# Mutations in a minibinder designed against a Flavobacterium DUF4296 protein

The starting design was a 94-residue minibinder modelled against a DUF4296 domain-containing protein from Flavobacterium, whose sequence here may represent a single domain.

Target: MKTGLALLSFLFLLTSCKDTGISKPKNLIEEDKMVDIIYDLALLEGIKVHNPANLQNVNSNEFVCKKYKIDSLQFVKSTQFYASDISNYKKMYEEVGKRIEKNKSYLDSIESKANKK

Starting design: DDEVYEVFEEIFNDGYKLDAFLALFKDDDDDSIVEIHEIYLARKDDKTALLFIEYRFDKNDDDDEPEIIVKVDYFDSDDYEEEFQEYYKELMSQ

The two are predicted to dock like this:
Amino acid sequence: MKTGLALLSFLFLLTSCKDTGISKPKNLIEEDKMVDIIYDLALLEGIKVHNPANLQNVNSNEFVCKKYKIDSLQFVKSTQFYASDISNYKKMYEEVGKRIEKNKSYLDSIESKANKK
Amino acid sequence: DDEVYEVFEEIFNDGYKLDAFLALFKDDDDDSIVEIHEIYLARKDDKTALLFIEYRFDKNDDDDEPEIIVKVDYFDSDDYEEEFQEYYKELMSQ
């Protein structure tokens, strides 16, 4: 049992079951675009963890915000909205996971490029 | 969930910027429970906030609301890096 987590989460979950709670943000990121963003973030963080000195100056969030023309709060509100439909959120993560697995050689190539200097 | 939103708004209004996001997805064939673990890393000058969110739900119940667990840890220095890298390695080994 995850004791500290379970105590606070149990009380909170009981109140959450009565309220679907999460309103759709006015600037909701479209689902397909959201999957693209999460995938890009996962790739960038994988490179940074393996090669922190080379990519320490790369802010992954700033990169995706510029690329997709979004802001950080917009991203966070969108994640919470999609998480309110947990079955669909699971499918979104399954899609990201599939892309990561298919592109294992691509991820290795990015890691090799980061190591080059 | 309004509590999670409030935590994020507090961090961003205090001037933190999101720097990293990690996720682990656990879906075991022998268990109906799915876990999604998320780490949001936010930074403000020398300070770091690690926000952990875990969603836990039954994949056989489409109407089930997830159990949501939220934890925030604050650091005044780069002490977070070893913890973050260890967690990432564990996440990717799954």

The binder's first helix lay against target Ile22, Ser72, Val76, Lys77 and Gln80. Its first strand ran from target Asn61 and Phe75 past Glu45 to Tyr93, and the next two strands covered a helical surface that included target Thr79, Ala83, Ile86, Tyr89 and Lys90.

All structures were computed, and changes in binding reflect a model's assessment of each interface, not measurements. Each mutant was built on and compared with the incumbent, the best design up to that point. Mutated positions always belong to the binder.

## Ala20 to Val and Glu81 to Ala

For Ala20 to Val with Glu81 to Ala, predicted binding moved downward. Ala20, in the first strand, had rested against target Glu45, while Glu81, in a loop, had no persistent contact. The mutant could not be placed reliably. A branched hydrocarbon may sit poorly beside a carboxylate, but neither mutation was tested alone.

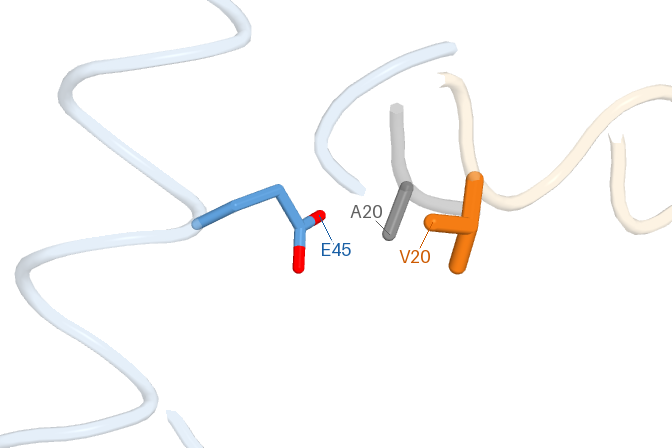
Ala20 to Val beside target Glu45, with the old side chain gray, the new one orange and target residues blue. Only one of the repeated predictions is pictured each time, with dashes for its possible hydrogen bonds; the text goes by what most predictions agree on, which may be fewer bonds.

## Ile53 to Val and Tyr55 to Phe

Grafting Ile53 to Val and Tyr55 to Phe onto the third strand greatly improved the predicted grip. Position 53 only grazed target Gln80 before and after. Tyr55 had hydrogen-bonded to target Gln80 and contacted Ala83, Ile86 and Tyr89; in a shifted pose, Phe55 lay against Gln80, Ala83 and Ser84. Binder Leu18 gained a backbone hydrogen bond to target Asn59, while binder Tyr40 lost its bond to Thr79. Removing the hydroxyl may have let the ring settle better, though the credit belongs to the pair. Both were carried forward.

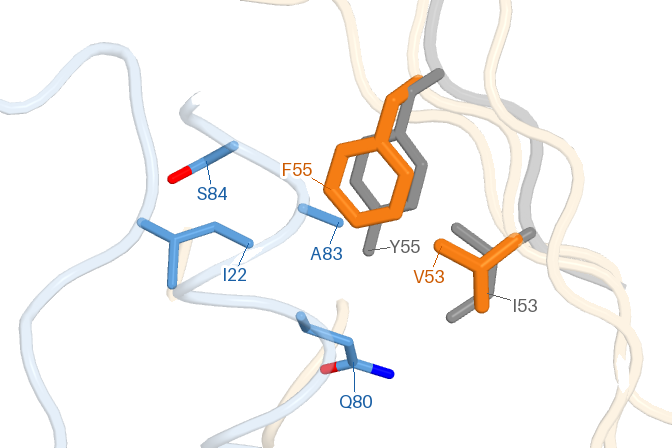
Tyr55 to Phe and Ile53 to Val near target Gln80, Ala83 and Ser84, with the old binder laid onto the new pose.

## Asp19 to Ile and Phe55 to Leu

When Asp19 to Ile and Phe55 to Leu were tried, modelled binding dropped. Position 19, in the first strand, still touched target Asn59, but Leu55 kept only Ala83 of the ring's partners. The pose shifted, and the backbone of binder Leu18 bonded to target Ser72 in place of Asn59. Leucine may cover this patch less well than a flat ring, although the lost charge at 19 could also have mattered.

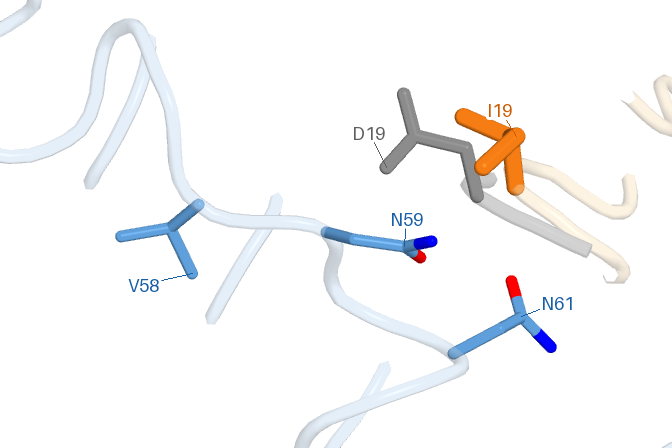
Asp19 to Ile near target Val58, Asn59 and Asn61.

## Leu18 to Asp and Phe57 to Tyr

Leu18 to Asp with Phe57 to Tyr was predicted to be a large setback. Leu18, in the first strand, had nestled against target Asn61 and Phe75, and Phe57, in the third, against Ser84 and Ile86. No dependable pose emerged. Both mutations put polar groups beside hydrophobic side chains, where shedding water would presumably be costly.

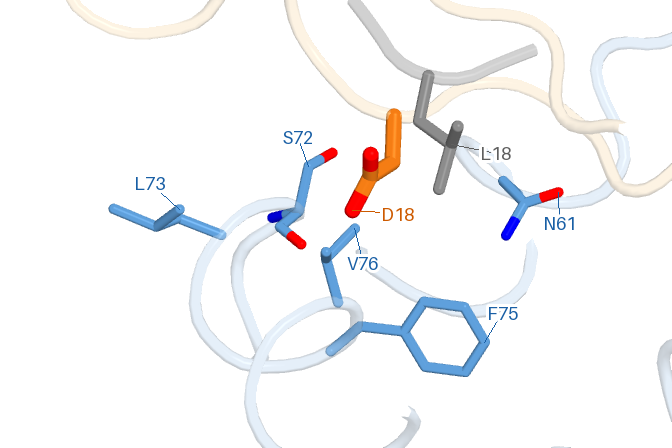
Leu18 to Asp near target Asn61, Phe75 and Val76, with the mutant laid onto the earlier pose.

## Glu38 to Val and Phe55 to Leu

With Glu38 to Val and Phe55 to Leu, predicted binding went sharply downward, and the docking became uncertain. Valine could not supply the hydrogen bond that Glu38, in the second strand, had made to target Tyr89, and the ring against Gln80, Ala83 and Ser84 was gone too. Both Leu55 mutants thus fared worse, but each carried another mutation.

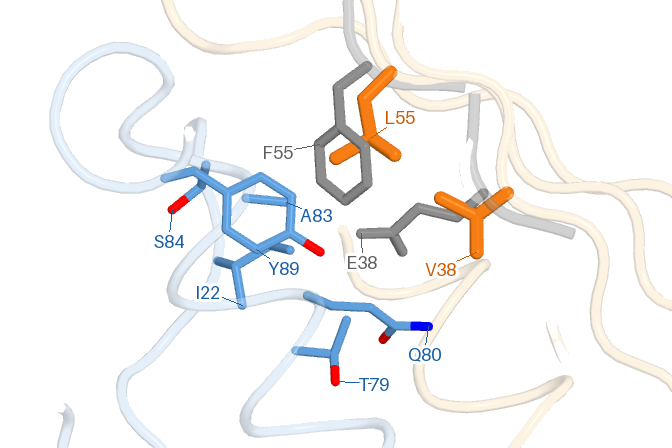
Phe55 to Leu and Glu38 to Val near target Gln80, Ala83 and Tyr89, with the mutant laid onto the earlier pose.

## Ala20 to Ser and Glu81 to Pro

Adding Ala20 to Ser and Glu81 to Pro tightened the modelled grip. Ala20 had skimmed target Asn61, whereas Ser20 lightly met Glu45 and Lys48. Position 81 still had no lasting contact, but binder Asp2 and Pro66 reached target Ile22 and Thr20, respectively. A small hydroxyl plausibly suits these charged neighbours better than the earlier valine, and proline may have stiffened its loop. Both were retained.

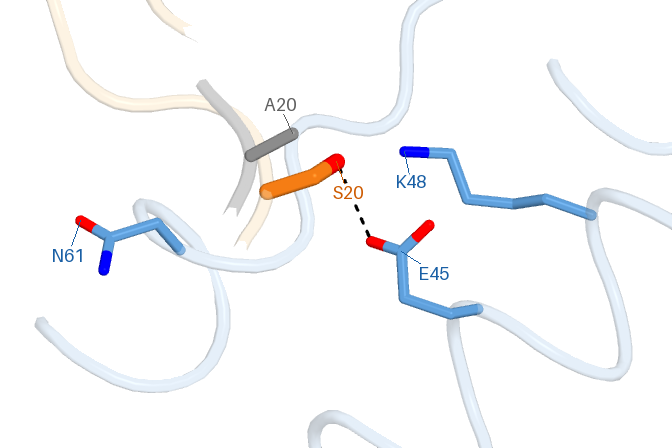
Ala20 to Ser near target Glu45, Lys48 and Asn61.

## Asp63 to Asn

Asp63 to Asn was tried, and binding held steady in the model. Neither residue at this loop position engaged the target consistently, so the charge probably mattered little. Binder Pro66 lost its contact with target Thr20, and the incumbent stayed.

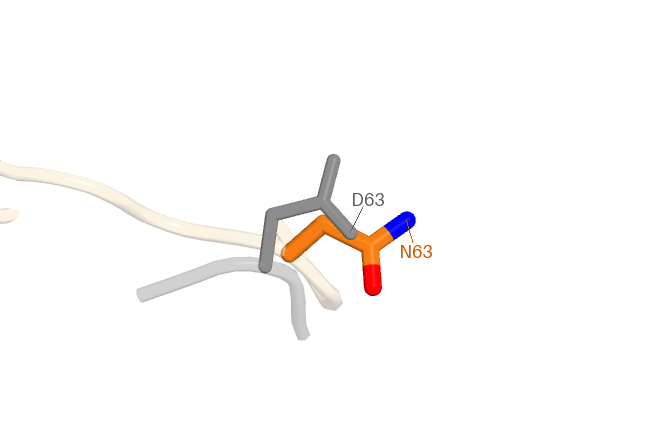
Asp63 to Asn, with the old binder laid onto the new pose and no target residue close enough to draw.

## Glu38 to Asn and Glu65 to Pro

Glu38 to Asn with Glu65 to Pro was a predicted improvement. Asn38 preserved the hydrogen bond to target Tyr89 with a shorter, neutral side chain. In the loop, Glu65 had touched target Gly21, while Pro65 extended across Asp19, Thr20 and Gly21. Binder Ala23 also reached target Tyr89. Either avoiding a partly buried charge or broadening the loop contact could account for the gain. Both mutations entered the incumbent.

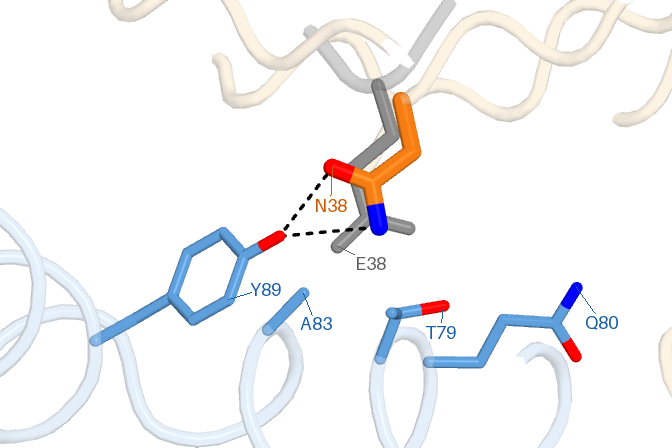
Glu38 to Asn near target Thr79, Ala83 and Tyr89.

## Leu18 to Lys

For Leu18 to Lys, the predicted direction of binding was downward. Lysine kept the backbone bond to target Asn59 and the contact with Asn61, but left Phe75 for Ser72 and Val76. Binder Asp2 also lost its hold on target Ser23. Together with the Asp18 mutant, this suggested that the site prefers a hydrophobic side chain to either charge.

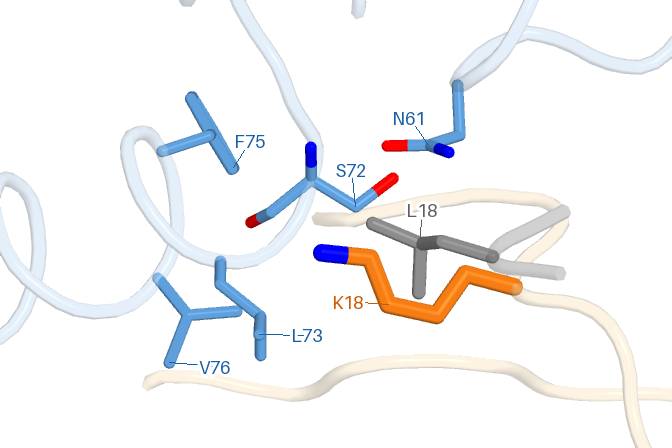
Leu18 to Lys near target Asn61, Ser72, Phe75 and Val76.

## Phe25 to Leu and Tyr80 to Leu

Introducing Phe25 to Leu and Tyr80 to Leu left the predicted grip about the same. Phe25, in the first strand, had spanned target Tyr89, Lys90 and Tyr93, whereas leucine reached only Lys90. The loop's hydrogen bond from Tyr80 to target Lys48 also disappeared. The contacts did not explain why these losses were tolerated, and neither mutation was adopted.

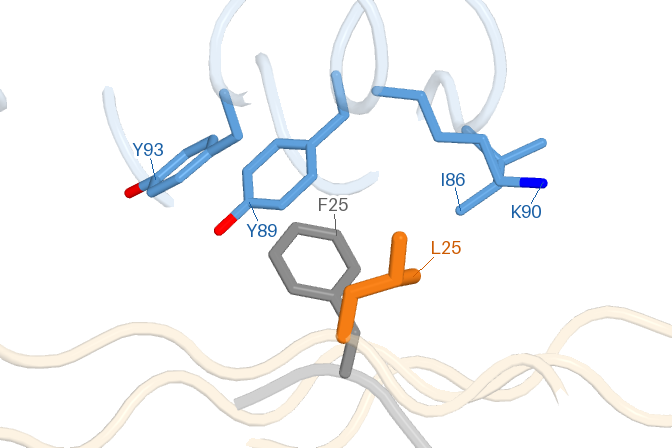
Phe25 to Leu near target Tyr89, Lys90 and Tyr93.

## Phe57 to Leu and Asp64 to Lys

With Phe57 to Leu and Asp64 to Lys, modelled binding held level. Leu57 gave up target Ser84 but kept Ile86, suggesting that a smaller hydrophobic side chain sufficed. Loop position 64 had no regular partner with either charge. The incumbent was kept.

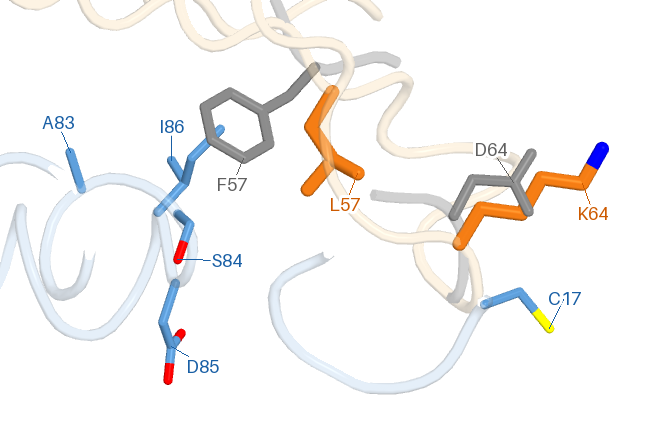
Phe57 to Leu and Asp64 to Lys near target Ser84, Asp85 and Ile86.

## Pro66 to Gln and Met92 to Leu

Pro66 to Gln with Met92 to Leu was likely a wash for predicted binding, and was set aside. Loop position 66 traded target Ser84 for a glancing contact with Thr15, and position 92, in the second helix, lost its faint touch on Val49. Binder Glu67 and Ile68 picked up target Leu13 and Leu14, respectively, without evident benefit.

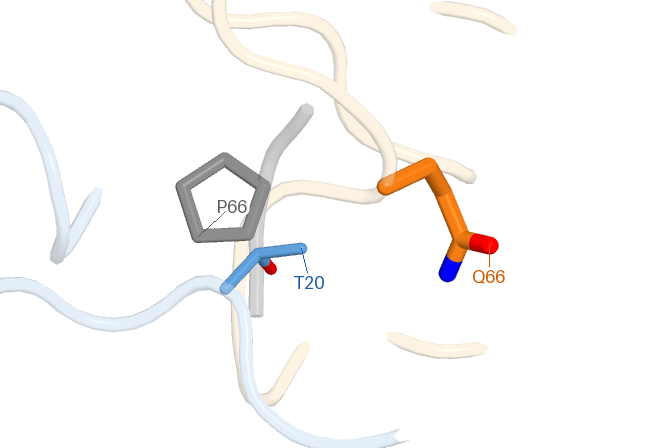
Pro66 to Gln near target Thr20, with the old binder laid onto the new pose.

## Phe21 to Pro and Ile36 to Leu

For Phe21 to Pro with Ile36 to Leu, predicted binding fell steeply, and no credible pose remained. Phe21 had covered target Phe75 and Thr79, and Ile36 had met Ala83, Ile86 and Tyr89. Proline removes both the ring and a backbone NH, so it may have disrupted the first strand, although a poorer fit of leucine in the second could not be excluded.

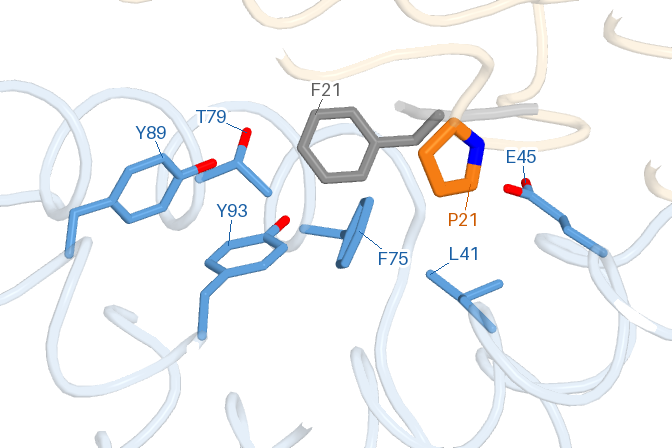
Phe21 to Pro near target Phe75 and Thr79, with the mutant laid onto the earlier pose.

## Tyr80 to Asn

Placing Tyr80 to Asn on the incumbent left the modelled grip essentially unchanged, and it was not retained. The hydrogen bond to target Lys48 vanished, as did the contact of binder Tyr88 with Glu45. As with Leu80, the bond appeared dispensable, perhaps because water can replace it.

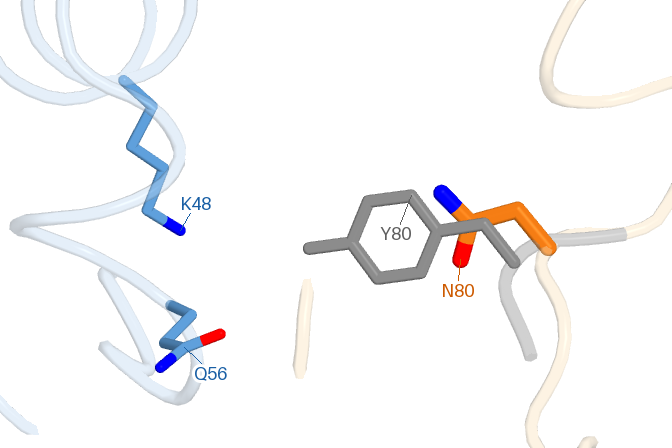
Tyr80 to Asn near target Lys48 and Gln56.

## Phe8 to Val

When Phe8 to Val was tried in the first helix, predicted binding scarcely moved. Valine kept target Val76 and exchanged Gln80 for Leu73. Binder Val4 and Tyr5 also left Gln80, but new backbone bonds from Leu18 to target Ser72 and Asp19 to target Asn61 may have compensated. The incumbent retained Phe8.

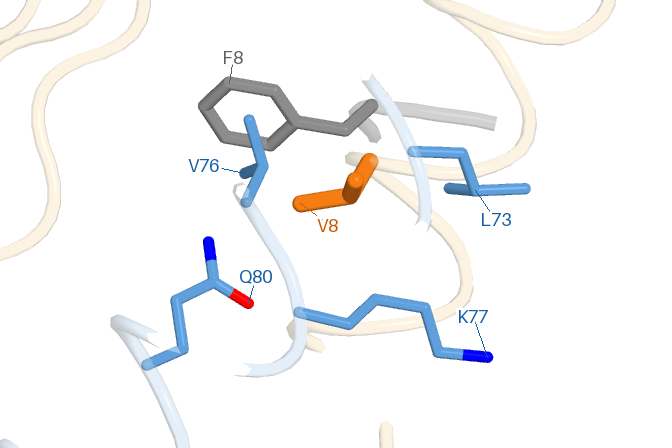
Phe8 to Val near target Leu73, Val76 and Gln80.

## Glu9 to Asp and Asp62 to Glu

Glu9 to Asp with Asp62 to Glu was expected to be neutral for binding, and was not carried forward. In the first helix, the shorter Asp9 lost its packing against target Leu73 and Lys77 but preserved the salt bridge to Lys77, which may have been enough. Loop position 62 remained without a stable contact.

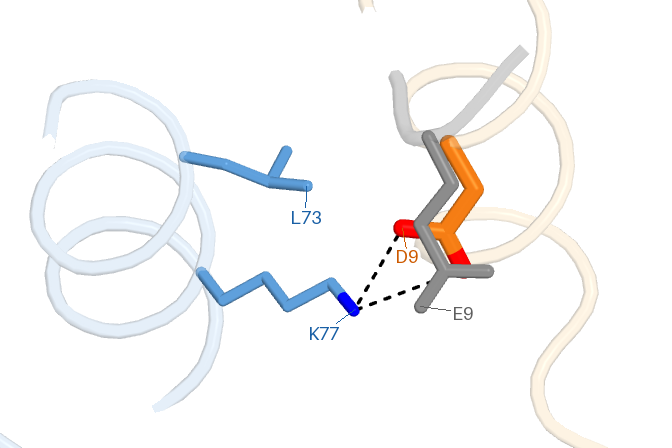
Glu9 to Asp near target Leu73 and Lys77.

## Tyr5 to Phe and Pro65 to Lys

For Tyr5 to Phe with Pro65 to Lys, predicted binding showed no clear direction. Phe5, in the first helix, stayed against target Ile22, Lys77 and Gln80 but lost Pro25 and the hydrogen bond to the Ser23 backbone. Lys65 merely brushed target Gly21, giving up Asp19 and Thr20. Neither the hydroxyl nor the loop contact seemed essential, and the incumbent stood.

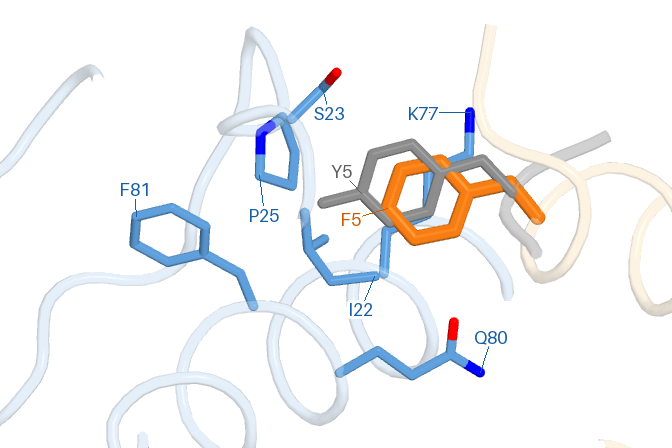
Tyr5 to Phe near target Ile22, Ser23, Lys77 and Gln80.

## Tyr40 to Met

Grafting Tyr40 to Met onto the second strand loosened the predicted grip. Methionine still touched target Val76 but lacked the hydrogen bond to Thr79, which tyrosine had by then regained. The pose shifted, and binder Val4 and Tyr5 left target Gln80. The rigid ring and its hydroxyl probably helped position the sheet.

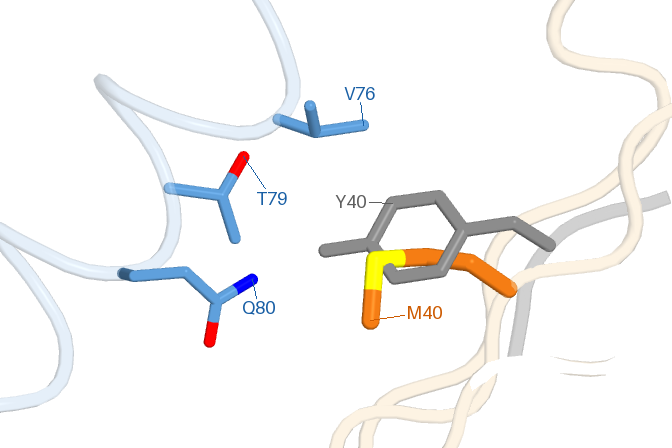
Tyr40 to Met near target Val76, Thr79 and Gln80.

## Tyr5 to Val

Tyr5 to Val was tried, and modelled binding rose. Valine kept only target Lys77, giving up Ile22, Pro25, Gln80 and the bond to Ser23. Elsewhere, binder Leu18 reached target Ser72, Asp19 bonded to the backbone of target Ser60, and Asn38 settled against target Tyr89. Since phenylalanine had brought no gain in its paired mutant, reduced bulk may have been what let the sheet seat more closely. The mutation was retained.

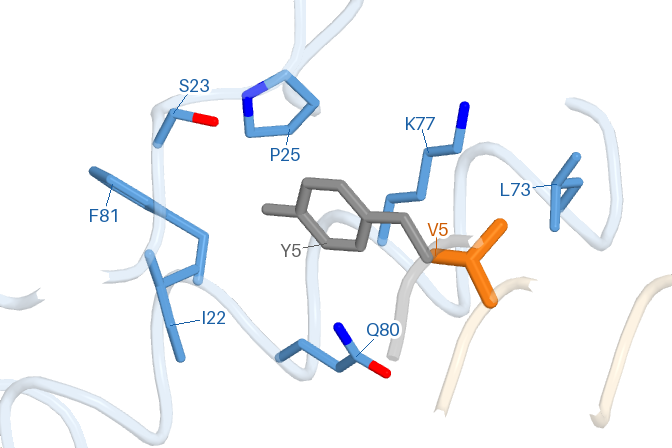
Tyr5 to Val near target Ile22, Lys77 and Gln80.

## The final design and the target's preferences

The Val5 mutant was the best overall, with a confidently modelled interface and far better predicted binding than the start. It also carried Ser20, Asn38, Val53, Phe55, Pro65 and Pro81.

Final design: DDEVVEVFEEIFNDGYKLDSFLALFKDDDDDSIVEIHNIYLARKDDKTALLFVEFRFDKNDDDDPPEIIVKVDYFDSDDYPEEFQEYYKELMSQ

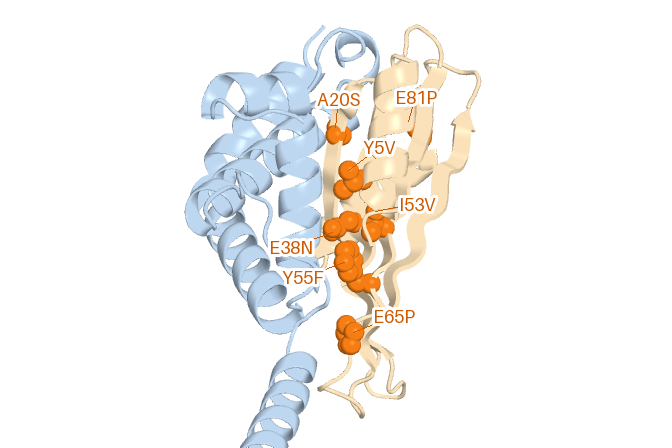
The final complex, with the target pale blue, the binder pale orange and side chains that differ from the start as orange spheres.

The predictions favor a sheet presenting hydrophobic side chains: binder Leu18 and Phe21 against target Phe75, Ile36 and Phe or Leu at 57 against target Ile86, and Phe55 over target Gln80, Ala83 and Ser84. Among these, they favor polar groups with specific partners: Ser20 with target Glu45, Asn38 with Tyr89, and Tyr40 with Thr79. Binder Asp19 anchored the sheet's edge through a salt bridge to target Lys48 and backbone bonds to Ser60 and Asn61. In the first helix, a compact valine at 5 beside target Lys77 was preferred, while positions 8 and 9 tolerated smaller residues. Loop positions 62 to 64 and 80 appeared permissive.

The predictions argue most directly against charge at 18 and methionine at 40. Valine at 20 or 38, proline at 21, leucine at 55 and tyrosine at 57 are also best avoided, although each was seen only alongside another mutation.